# Fitting an antibody to a loop-rich surface of O27280

Let's begin with the surface our binder covers. It lies on the protein with UniProt accession O27280, where several loops come together with short stretches of helix, mixing charged and hydrophobic side chains.

Here is the target sequence: MDSMNVPEVLEIKRIVEESESVKTFIFSWDFRREVRPGQFVMVWDFRDEKPMSVSLIDPVRSEIGISIRRVGEFTDRVHGLSEGDLLGIRGPYGRGFELMGRDILLVGGGIGMAPLAALADEATARGMRVDALVAARTADELLFLDRLEAAGVNISTCTDDGSCGFKGFAHERLLTLEENHDMAAVCGPEPMMFQVMRILDERDVPAQLSLERYMKCAVGICGQCCLDDTGFRVCAEGPVFWSQELSRVREFGRYRRDPAGRRVPW

And here is our starting antibody Fv: VH: QVQLQQSGPGLVKPSQTLSLTCAISGDSVSSDSAAWNWIRQSPSRGLEWLGRTYYTSKWYDDYAVSVKSRITINPDTSKNQFSLQLNSVTPEDTAVYYCAREYPGDLYGMDVWGQGTLVTVSS VL: QSVLTQPPSASGTPGQRVTISCSGSSSNIGSYYVYWYQQLPGTAPKLLIYGNNQRPSGVPDRFSGSKSGTSASLAITGLQAEDEADYYCQSYDSSLSGYVFGGGTKLTVL

Here is the predicted structure of the unmutated complex.
Amino acid sequence: MDSMNVPEVLEIKRIVEESESVKTFIFSWDFRREVRPGQFVMVWDFRDEKPMSVSLIDPVRSEIGISIRRVGEFTDRVHGLSEGDLLGIRGPYGRGFELMGRDILLVGGGIGMAPLAALADEATARGMRVDALVAARTADELLFLDRLEAAGVNISTCTDDGSCGFKGFAHERLLTLEENHDMAAVCGPEPMMFQVMRILDERDVPAQLSLERYMKCAVGICGQCCLDDTGFRVCAEGPVFWSQELSRVREFGRYRRDPAGRRVPW
Amino acid sequence: QVQLQQSGPGLVKPSQTLSLTCAISGDSVSSDSAAWNWIRQSPSRGLEWLGRTYYTSKWYDDYAVSVKSRITINPDTSKNQFSLQLNSVTPEDTAVYYCAREYPGDLYGMDVWGQGTLVTVSS
Amino acid sequence: QSVLTQPPSASGTPGQRVTISCSGSSSNIGSYYVYWYQQLPGTAPKLLIYGNNQRPSGVPDRFSGSKSGTSASLAITGLQAEDEADYYCQSYDSSLSGYVFGGGTKLTVL
Repeated sequence: MDSMNVPEVLEIKRIVEESESVKTFIFSWDFRREVRPGQFVMVWDFRDEKPMSVSLIDPVRSEIGISIRRVGEFTDRVHGLSEGDLLGIRGPYGRGFELMGRDILLVGGGIGMAPLAALADEATARGMRVDALVAARTADELLFLDRLEAAGVNISTCTDDGSCGFKGFAHERLLTLEENHDMAAVCGPEPMMFQVMRILDERDVPAQLSLERYMKCAVGICGQCCLDDTGFRVCAEGPVFWSQELSRVREFGRYRRDPAGRRVPW
Repeated sequence: QVQLQQSGPGLVKPSQTLSLTCAISGDSVSSDSAAWNWIRQSPSRGLEWLGRTYYTSKWYDDYAVSVKSRITINPDTSKNQFSLQLNSVTPEDTAVYYCAREYPGDLYGMDVWGQGTLVTVSS
Repeated sequence: QSVLTQPPSASGTPGQRVTISCSGSSSNIGSYYVYWYQQLPGTAPKLLIYGNNQRPSGVPDRFSGSKSGTSASLAITGLQAEDEADYYCQSYDSSLSGYVFGGGTKLTVL
């Protein structure tokens, strides 16, 4: 099978425990196949299949990494696996982040730092200056700090409870940061991304935001990942969108839809 | 400074075996960060990838489907070179043959090429 | 027929911008990195662009690559007489399980 739409069964080469609830699963990867930061893969545990962002892209070691937060039955089963165990991977899918200019701001909340960590590696390899605002509820949930520091990224932290860095929300910390970036990349809880997008738009900083929606096919056929108002499919036209694309979407930051299509508040 | 120097006969009769050698200086044929390729070029087919050999934990070969039944690429670690053998040649195998180093881990593609060897298949 | 389709020729005058296209499919350019090679008459190809849009050391920044969907493009700005050469795109094709090249574009500097 030569199509990227068929899962390839891969051995887990290494597992990194990023926090109590987040593990990075590392696989060998043939980098003749393109992988871009912000793209996602469908992870198959031989029972179910879920979208996960790529968090490590290392062509020198021929490795990719996929960071997974334990949040339910599927992720509990995957967290129970060991090095040498097998997972199915299909993809990558979706539109990744585009880099521009010389100075980039990353704003990540929780597991949303995973695709931004991959982007940080690419940006620093290109010689860009990278500032990262890493947000979480508490200090123990701040992700990738050592990796970002080793890459030469300038890190600011914020936690809801103040246990590390600025006490408060990511958008509140952002108001206290310098405004002179060429672009921003944002990923995290959708309410956080909405508030961050508004600030960046007011500052005229071009921003790209990575969205999460329910996915079934991952190739744009079933329509389960569509956004209201525009019909954009997160799996095909996204998951990364420019802020001006999202400004036309009333749904963004205000409500979501359950699998039955009902509006549910964030 | 990595250089690739090709050698081998420029005339081969139909049905015989085409055999070329690529000597490597400034790198090792057994480098685990490189792959060693053969490519040919003709007016009728343009550039055509033939195959590669590379070492990780053991030697691996990848061959183009069009020549897979006739091609062998062999590394020689003692001489720091790699060879091309193409069996049962026809005039359609007339081309300029190149060897090339590939750095797949760094995504550099084929960054060093040999000088090229014109091989004519004729009676 | 080449798996990757390039125009057979292109031309421009010194100082102009010229683009060379490379059209493929989801089994190659749509899923795999694109490379560009420059070939001067009587010489071996030389790597010009790797990883869709990156330049090796020593390649001037007036050469750039881009990719959209199943198509790739090489752009040359500030065209110079020495840019007269053949240009080839290259990718991997999963259905052929191997590297594939475009048919080449002969660039003439008028």

We number residues sequentially along each chain, not by an antibody scheme. Every structure and every verdict on binding is computed, not measured. Each design is made from the best one so far, which we call the parent sequence. At the outset, the antibody cannot be placed on the target with confidence.

## Light N53D and Q54R

Following light N53D and Q54R, the complex is predicted to be just as unstable as before. These substitutions put opposite charges side by side in CDR-L2. Neither version settles into a reliable position, so we have no contacts to interpret, and we keep the starting sequence.

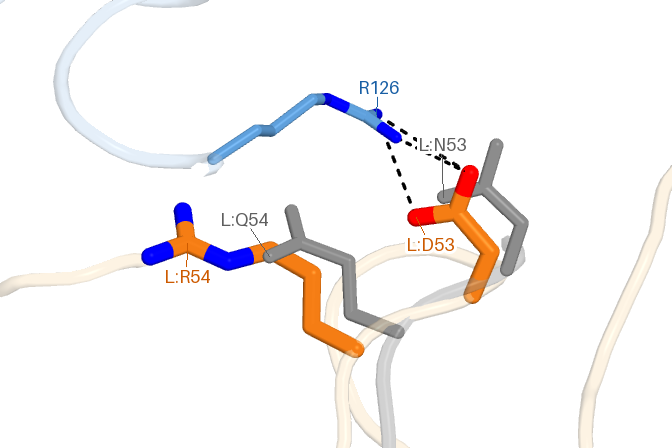
Light N53D and Q54R are shown with target R126, with old side chains in gray, new ones in orange and target residues in blue. These views use one predicted model apiece and draw its polar contacts as dashes; some don't hold up in repeat predictions, and the text doesn't count them.

## Heavy D106I

For the heavy D106I variant, predicted affinity stays at the same poor level. Trading an acid for a branched hydrophobic side chain in CDR-H3 leaves the binding mode unresolved, and the parent sequence stands.

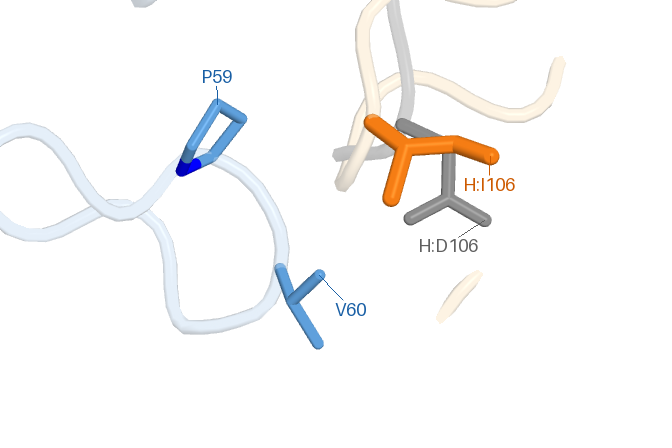
Heavy D106I is shown with target P59 and V60.

## Heavy L107Y and light Q54R

With heavy L107Y and light Q54R in place, the binder is expected to do as poorly as the parent sequence. An aromatic ring in CDR-H3 and a positive charge in CDR-L2 still give no trustworthy complex, so we set this design aside.

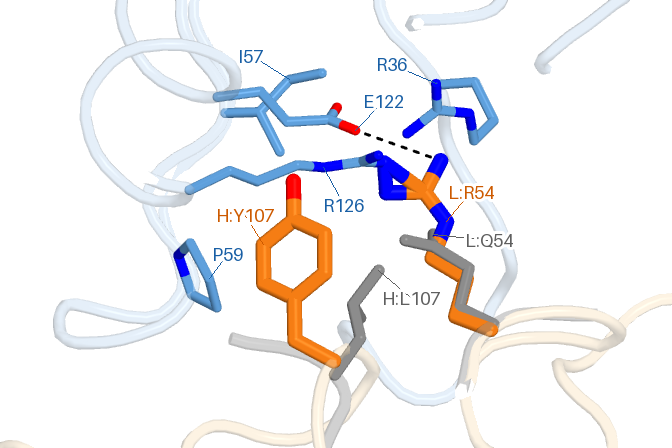
Heavy L107Y and light Q54R are shown with target R36, I57, P59, E122 and R126, the old binder overlaid on the new pose.

## Heavy G105R and L107Y, light Q54R

After heavy G105R, heavy L107Y and light Q54R, predicted binding improves greatly. We now have a well-defined complex, in which heavy Y107 rests against target P59. Tyrosine's flat face is a natural partner for a proline ring.

But notice that only heavy G105R separates this design from the previous one. It makes the difference in this background, although heavy R105, like light R54, has no lasting contact with the target. Perhaps replacing a flexible glycine restricts CDR-H3 to a useful shape. All three substitutions enter the parent sequence.

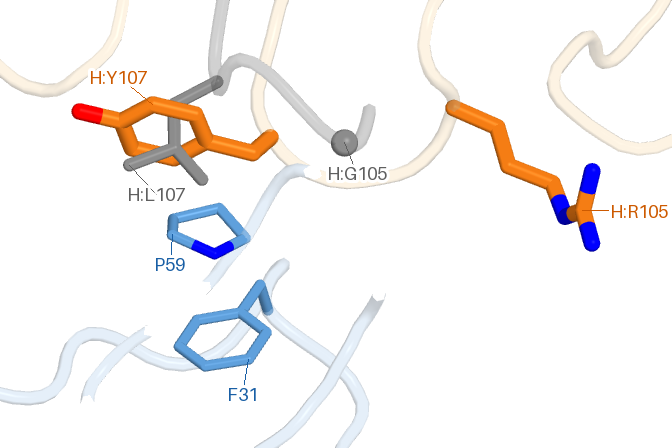
Heavy L107Y and G105R are shown with target F31 and P59.

## Light N52K and S94T

With light N52K and S94T, the modelled interaction suffers badly. In the parent sequence, light N52 in CDR-L2 hydrogen-bonds to target E34, while light S94 in CDR-L3 only grazes target S3. Afterward, the antibody has no dependable placement.

You might expect lysine to suit a glutamate, but it is longer than asparagine and may not fit the same space. Because the substitutions arrive together, we cannot assign blame, and we keep neither.

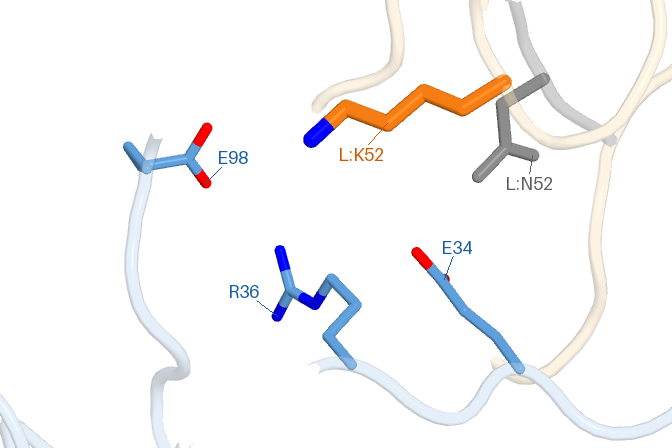
Light N52K is shown with target E34, R36 and E98.

## Heavy R52D, light S31N, Y32E and Y92H

Take heavy R52D with light S31N, Y32E and Y92H: this set is predicted to fall far below the parent sequence. Beforehand, heavy R52 in CDR-H2 sits near the like charge of target R32, so an acid there looks reasonable. However, light Y32 in CDR-L1 lies against target R32 and R33, light Y92 in CDR-L3 also presses on target R32, and light S31 shares a backbone hydrogen bond with target E34.

Afterward, no clear binding mode remains. Losing those tyrosines plausibly outweighs any electrostatic relief, and we discard the set.

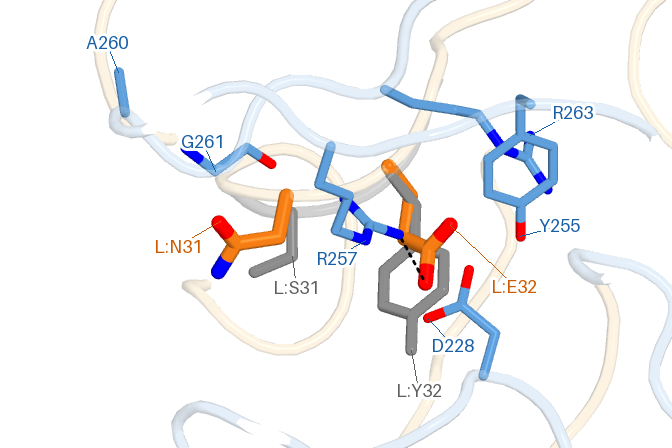
Light Y32E and S31N are shown with target D228, Y255, R257, A260, G261 and R263, the old binder overlaid on the new pose.

## Heavy D61N

Following heavy D61N, the complex is computed to be far less stable. This CDR-H2 position makes no persistent target contact as either residue. The changes appear elsewhere: heavy Y108 loses its packing against target V60, and light S31 comes to rest on target M4. That suggests an indirect effect, though the contacts do not explain its size. The parent sequence stays.

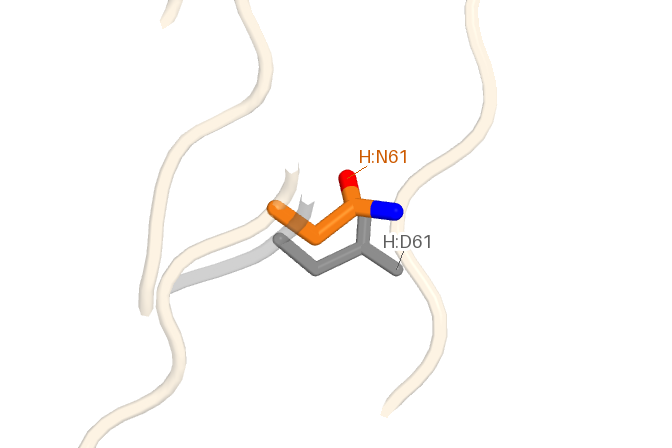
Heavy D61N is shown, with no target residue near enough to draw.

## Heavy D61N and R105G, light N53E

For the variant with heavy D61N, heavy R105G and light N53E, predicted affinity falls sharply. Light N53 in CDR-L2 only brushes target R126. Glutamate there forms a salt bridge with it, but also approaches the negative charge of target E122, and the antibody shifts position.

Neither heavy position engages the target directly. Still, heavy D61N is harmful alone in this background, and heavy R105G undoes a helpful substitution, so we cannot judge the glutamate separately. Nothing carries forward.

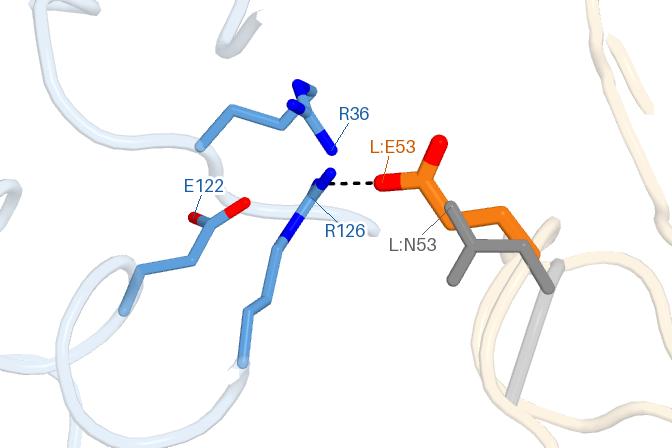
Light N53E is shown with target R36, E122 and R126.

## Heavy D61N and D62E, light N53D, Q90L and S94N

With heavy D61N and D62E and light N53D, Q90L and S94N in place, the binder is predicted to slightly outperform the parent sequence. Here glancing contacts become specific ones. Heavy E62, in the framework, is longer than the aspartate it replaces and forms a salt bridge with target R32. Light D53 pairs with target R126, and light N94 hydrogen-bonds to target S3.

Elsewhere, heavy D106 gains a backbone hydrogen bond with target R32, while light R54 comes near the like charge of target R126. Heavy N61 and light L90, in CDR-L3, have no regular contact. The new polar pairings may offset a cost from heavy D61N, but none is tested alone. We carry all five substitutions forward.

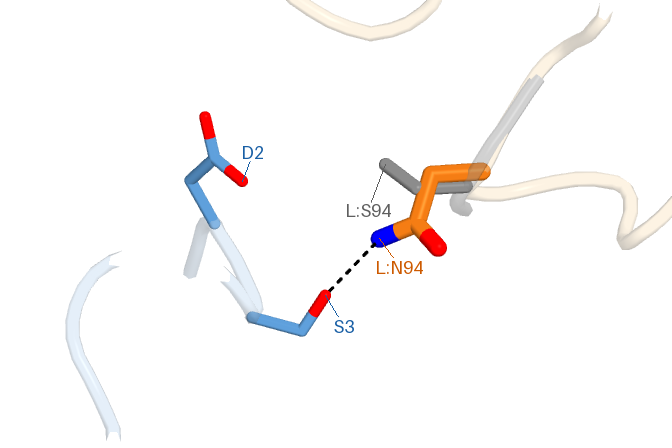
Light S94N is shown with target D2 and S3.

## Light L90Q and Y99E

After light L90Q and Y99E, predicted binding is greatly reduced. Light Y99 in CDR-L3 lies against target R32 in the parent sequence, and the variant cannot be placed reliably. Since light Q90 is compatible with a well-defined complex in earlier designs, suspicion falls on light Y99E. An opposite charge apparently cannot replace a ring beside this arginine. We keep the parent sequence.

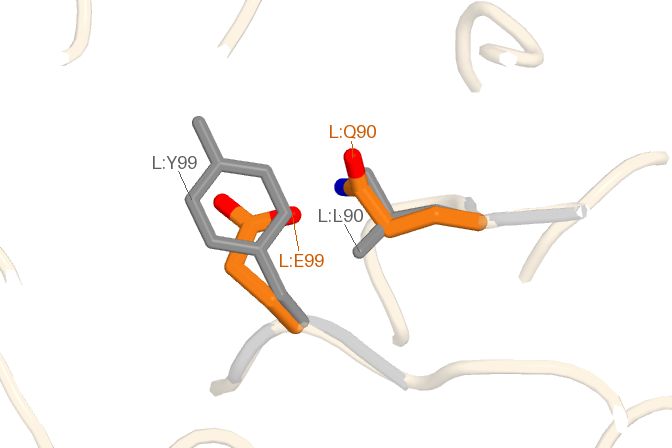
Light Y99E and L90Q are shown with the old binder overlaid on the new pose and no target residue near enough to draw.

## Heavy A35G and light L90Q

With heavy A35G and light L90Q, the modelled interaction clearly benefits. Neither heavy position 35, in CDR-H1, nor light position 90 holds a target contact before or after, and heavy D106 actually loses its backbone hydrogen bond to target R32. So the contacts do not explain the gain, which might reflect how the loops are supported within the antibody. Both substitutions join the parent sequence.

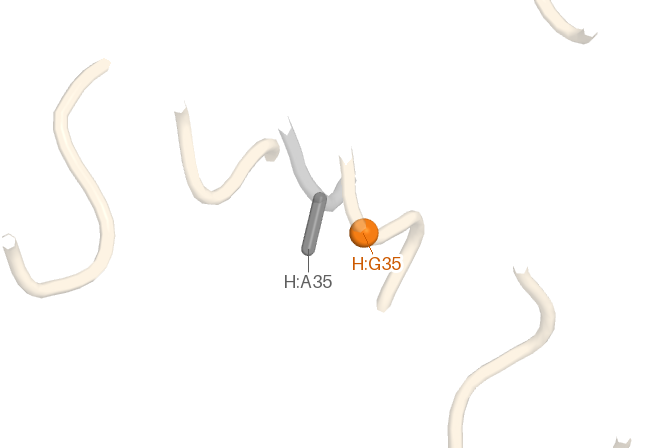
Heavy A35G is shown, with no target residue near enough to draw.

## Heavy G35A and R52H

Take heavy G35A with R52H: the pair is predicted to slightly underperform the parent sequence. Histidine removes the close positive charge beside target R32, but only skims that residue. Heavy A35 makes no sustained contact, yet it reverses part of the previous design and could mask a benefit from the histidine. We adopt neither.

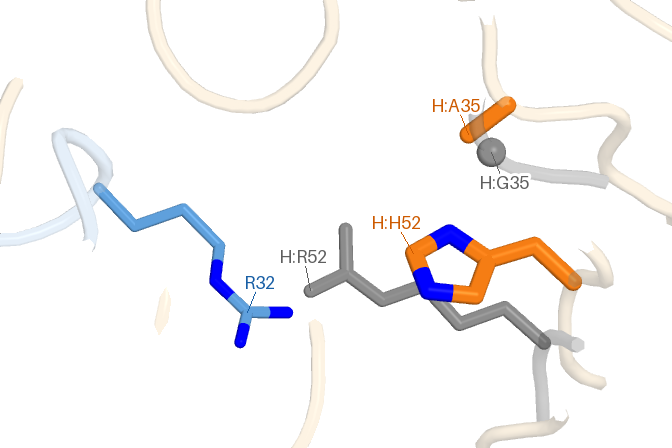
Heavy R52H and G35A are shown with target R32.

## Heavy G35A and D106H

Following heavy G35A and D106H, the complex is computed to be slightly less stable. Heavy D106 lies against target F31 and R32 and forms a salt bridge with the arginine, at the price of sitting near target D30. Histidine avoids that repulsion and still touches target F31, but gives up target R32. That may be a poor trade, although heavy G35A, again without a contact, could also contribute. The parent sequence stands.

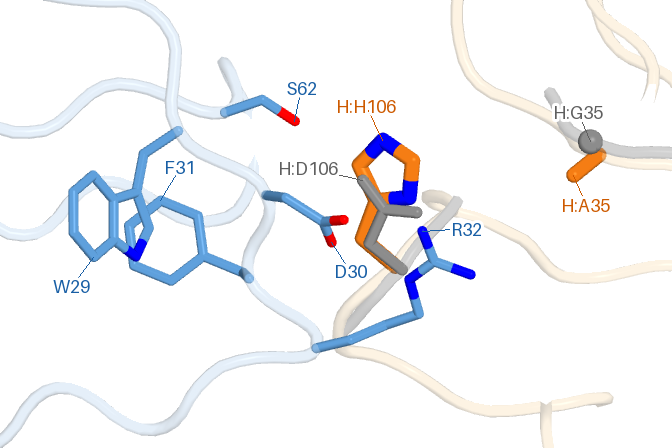
Heavy D106H and G35A are shown with target W29, D30, F31, R32 and S62.

## Heavy N61Y and light S31D

For the variant with heavy N61Y and light S31D, predicted affinity stays about level. Heavy Y61 remains out of steady contact. Light D31 preserves serine's packing against target M4 and its hydrogen bond with target E34, which makes sense for a bond between backbones. Light N94 adds packing and hydrogen bonding with target M1, with no evident net benefit, so we retain the parent sequence.

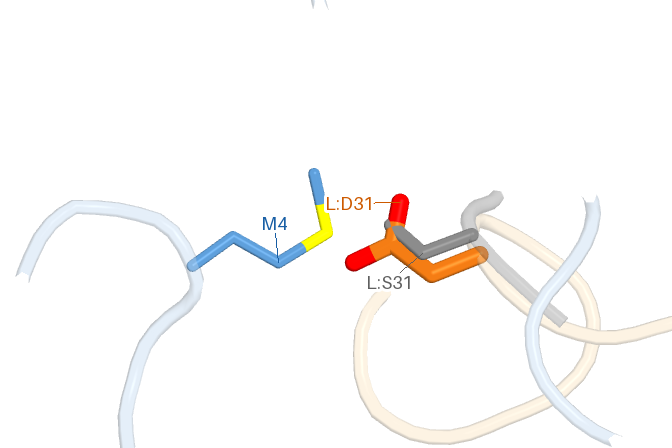
Light S31D is shown with target M4.

## What this target wants

The best design overall comes from heavy A35G with light L90Q, and it is predicted to bind far better than the start, with a confidently modelled interface. It carries heavy A35G, D61N, D62E, G105R and L107Y, plus light N53D, Q54R and S94N.

Here is its sequence: VH: QVQLQQSGPGLVKPSQTLSLTCAISGDSVSSDSAGWNWIRQSPSRGLEWLGRTYYTSKWYNEYAVSVKSRITINPDTSKNQFSLQLNSVTPEDTAVYYCAREYPRDYYGMDVWGQGTLVTVSS VL: QSVLTQPPSASGTPGQRVTISCSGSSSNIGSYYVYWYQQLPGTAPKLLIYGNDRRPSGVPDRFSGSKSGTSASLAITGLQAEDEADYYCQSYDNSLSGYVFGGGTKLTVL

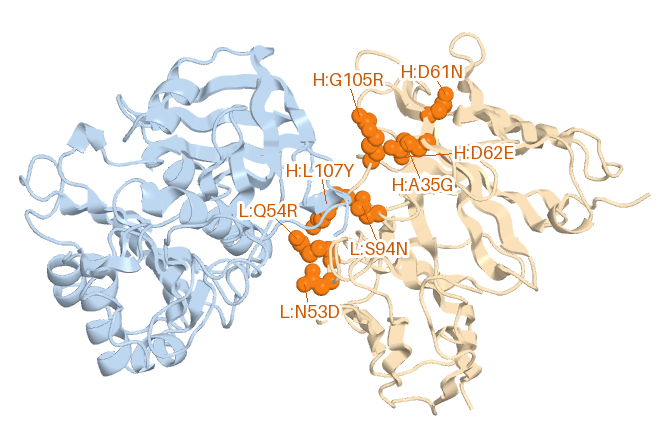
The whole complex is shown with the target in pale blue, the binder in pale orange and side chains that differ from the start as orange spheres.

So what should you take away? The predictions favor surrounding target R32 with both rings and acids: light Y32, Y92 and Y99 supply packing, while heavy E62 and D106 supply salt bridges. They also favor aromatics at heavy 107 and 108 over the hydrophobic patch of target P59 and V60, and light Y33 lying along the target loop from F31 to V35.

Around that core, the favored design meets target E34 with light N52, light K67 and the backbone of light S31. It offers target R126 a short acid at light 53, and target S3 an amide at light 94. Away from direct contact, the predictions prefer arginine to glycine at heavy 105, and favor heavy G35 together with light Q90.

They argue against trading the light-chain tyrosines for acids and, less directly, against lysine at light 52. They also caution against treating a position such as heavy 61 as free to change simply because it does not touch the target.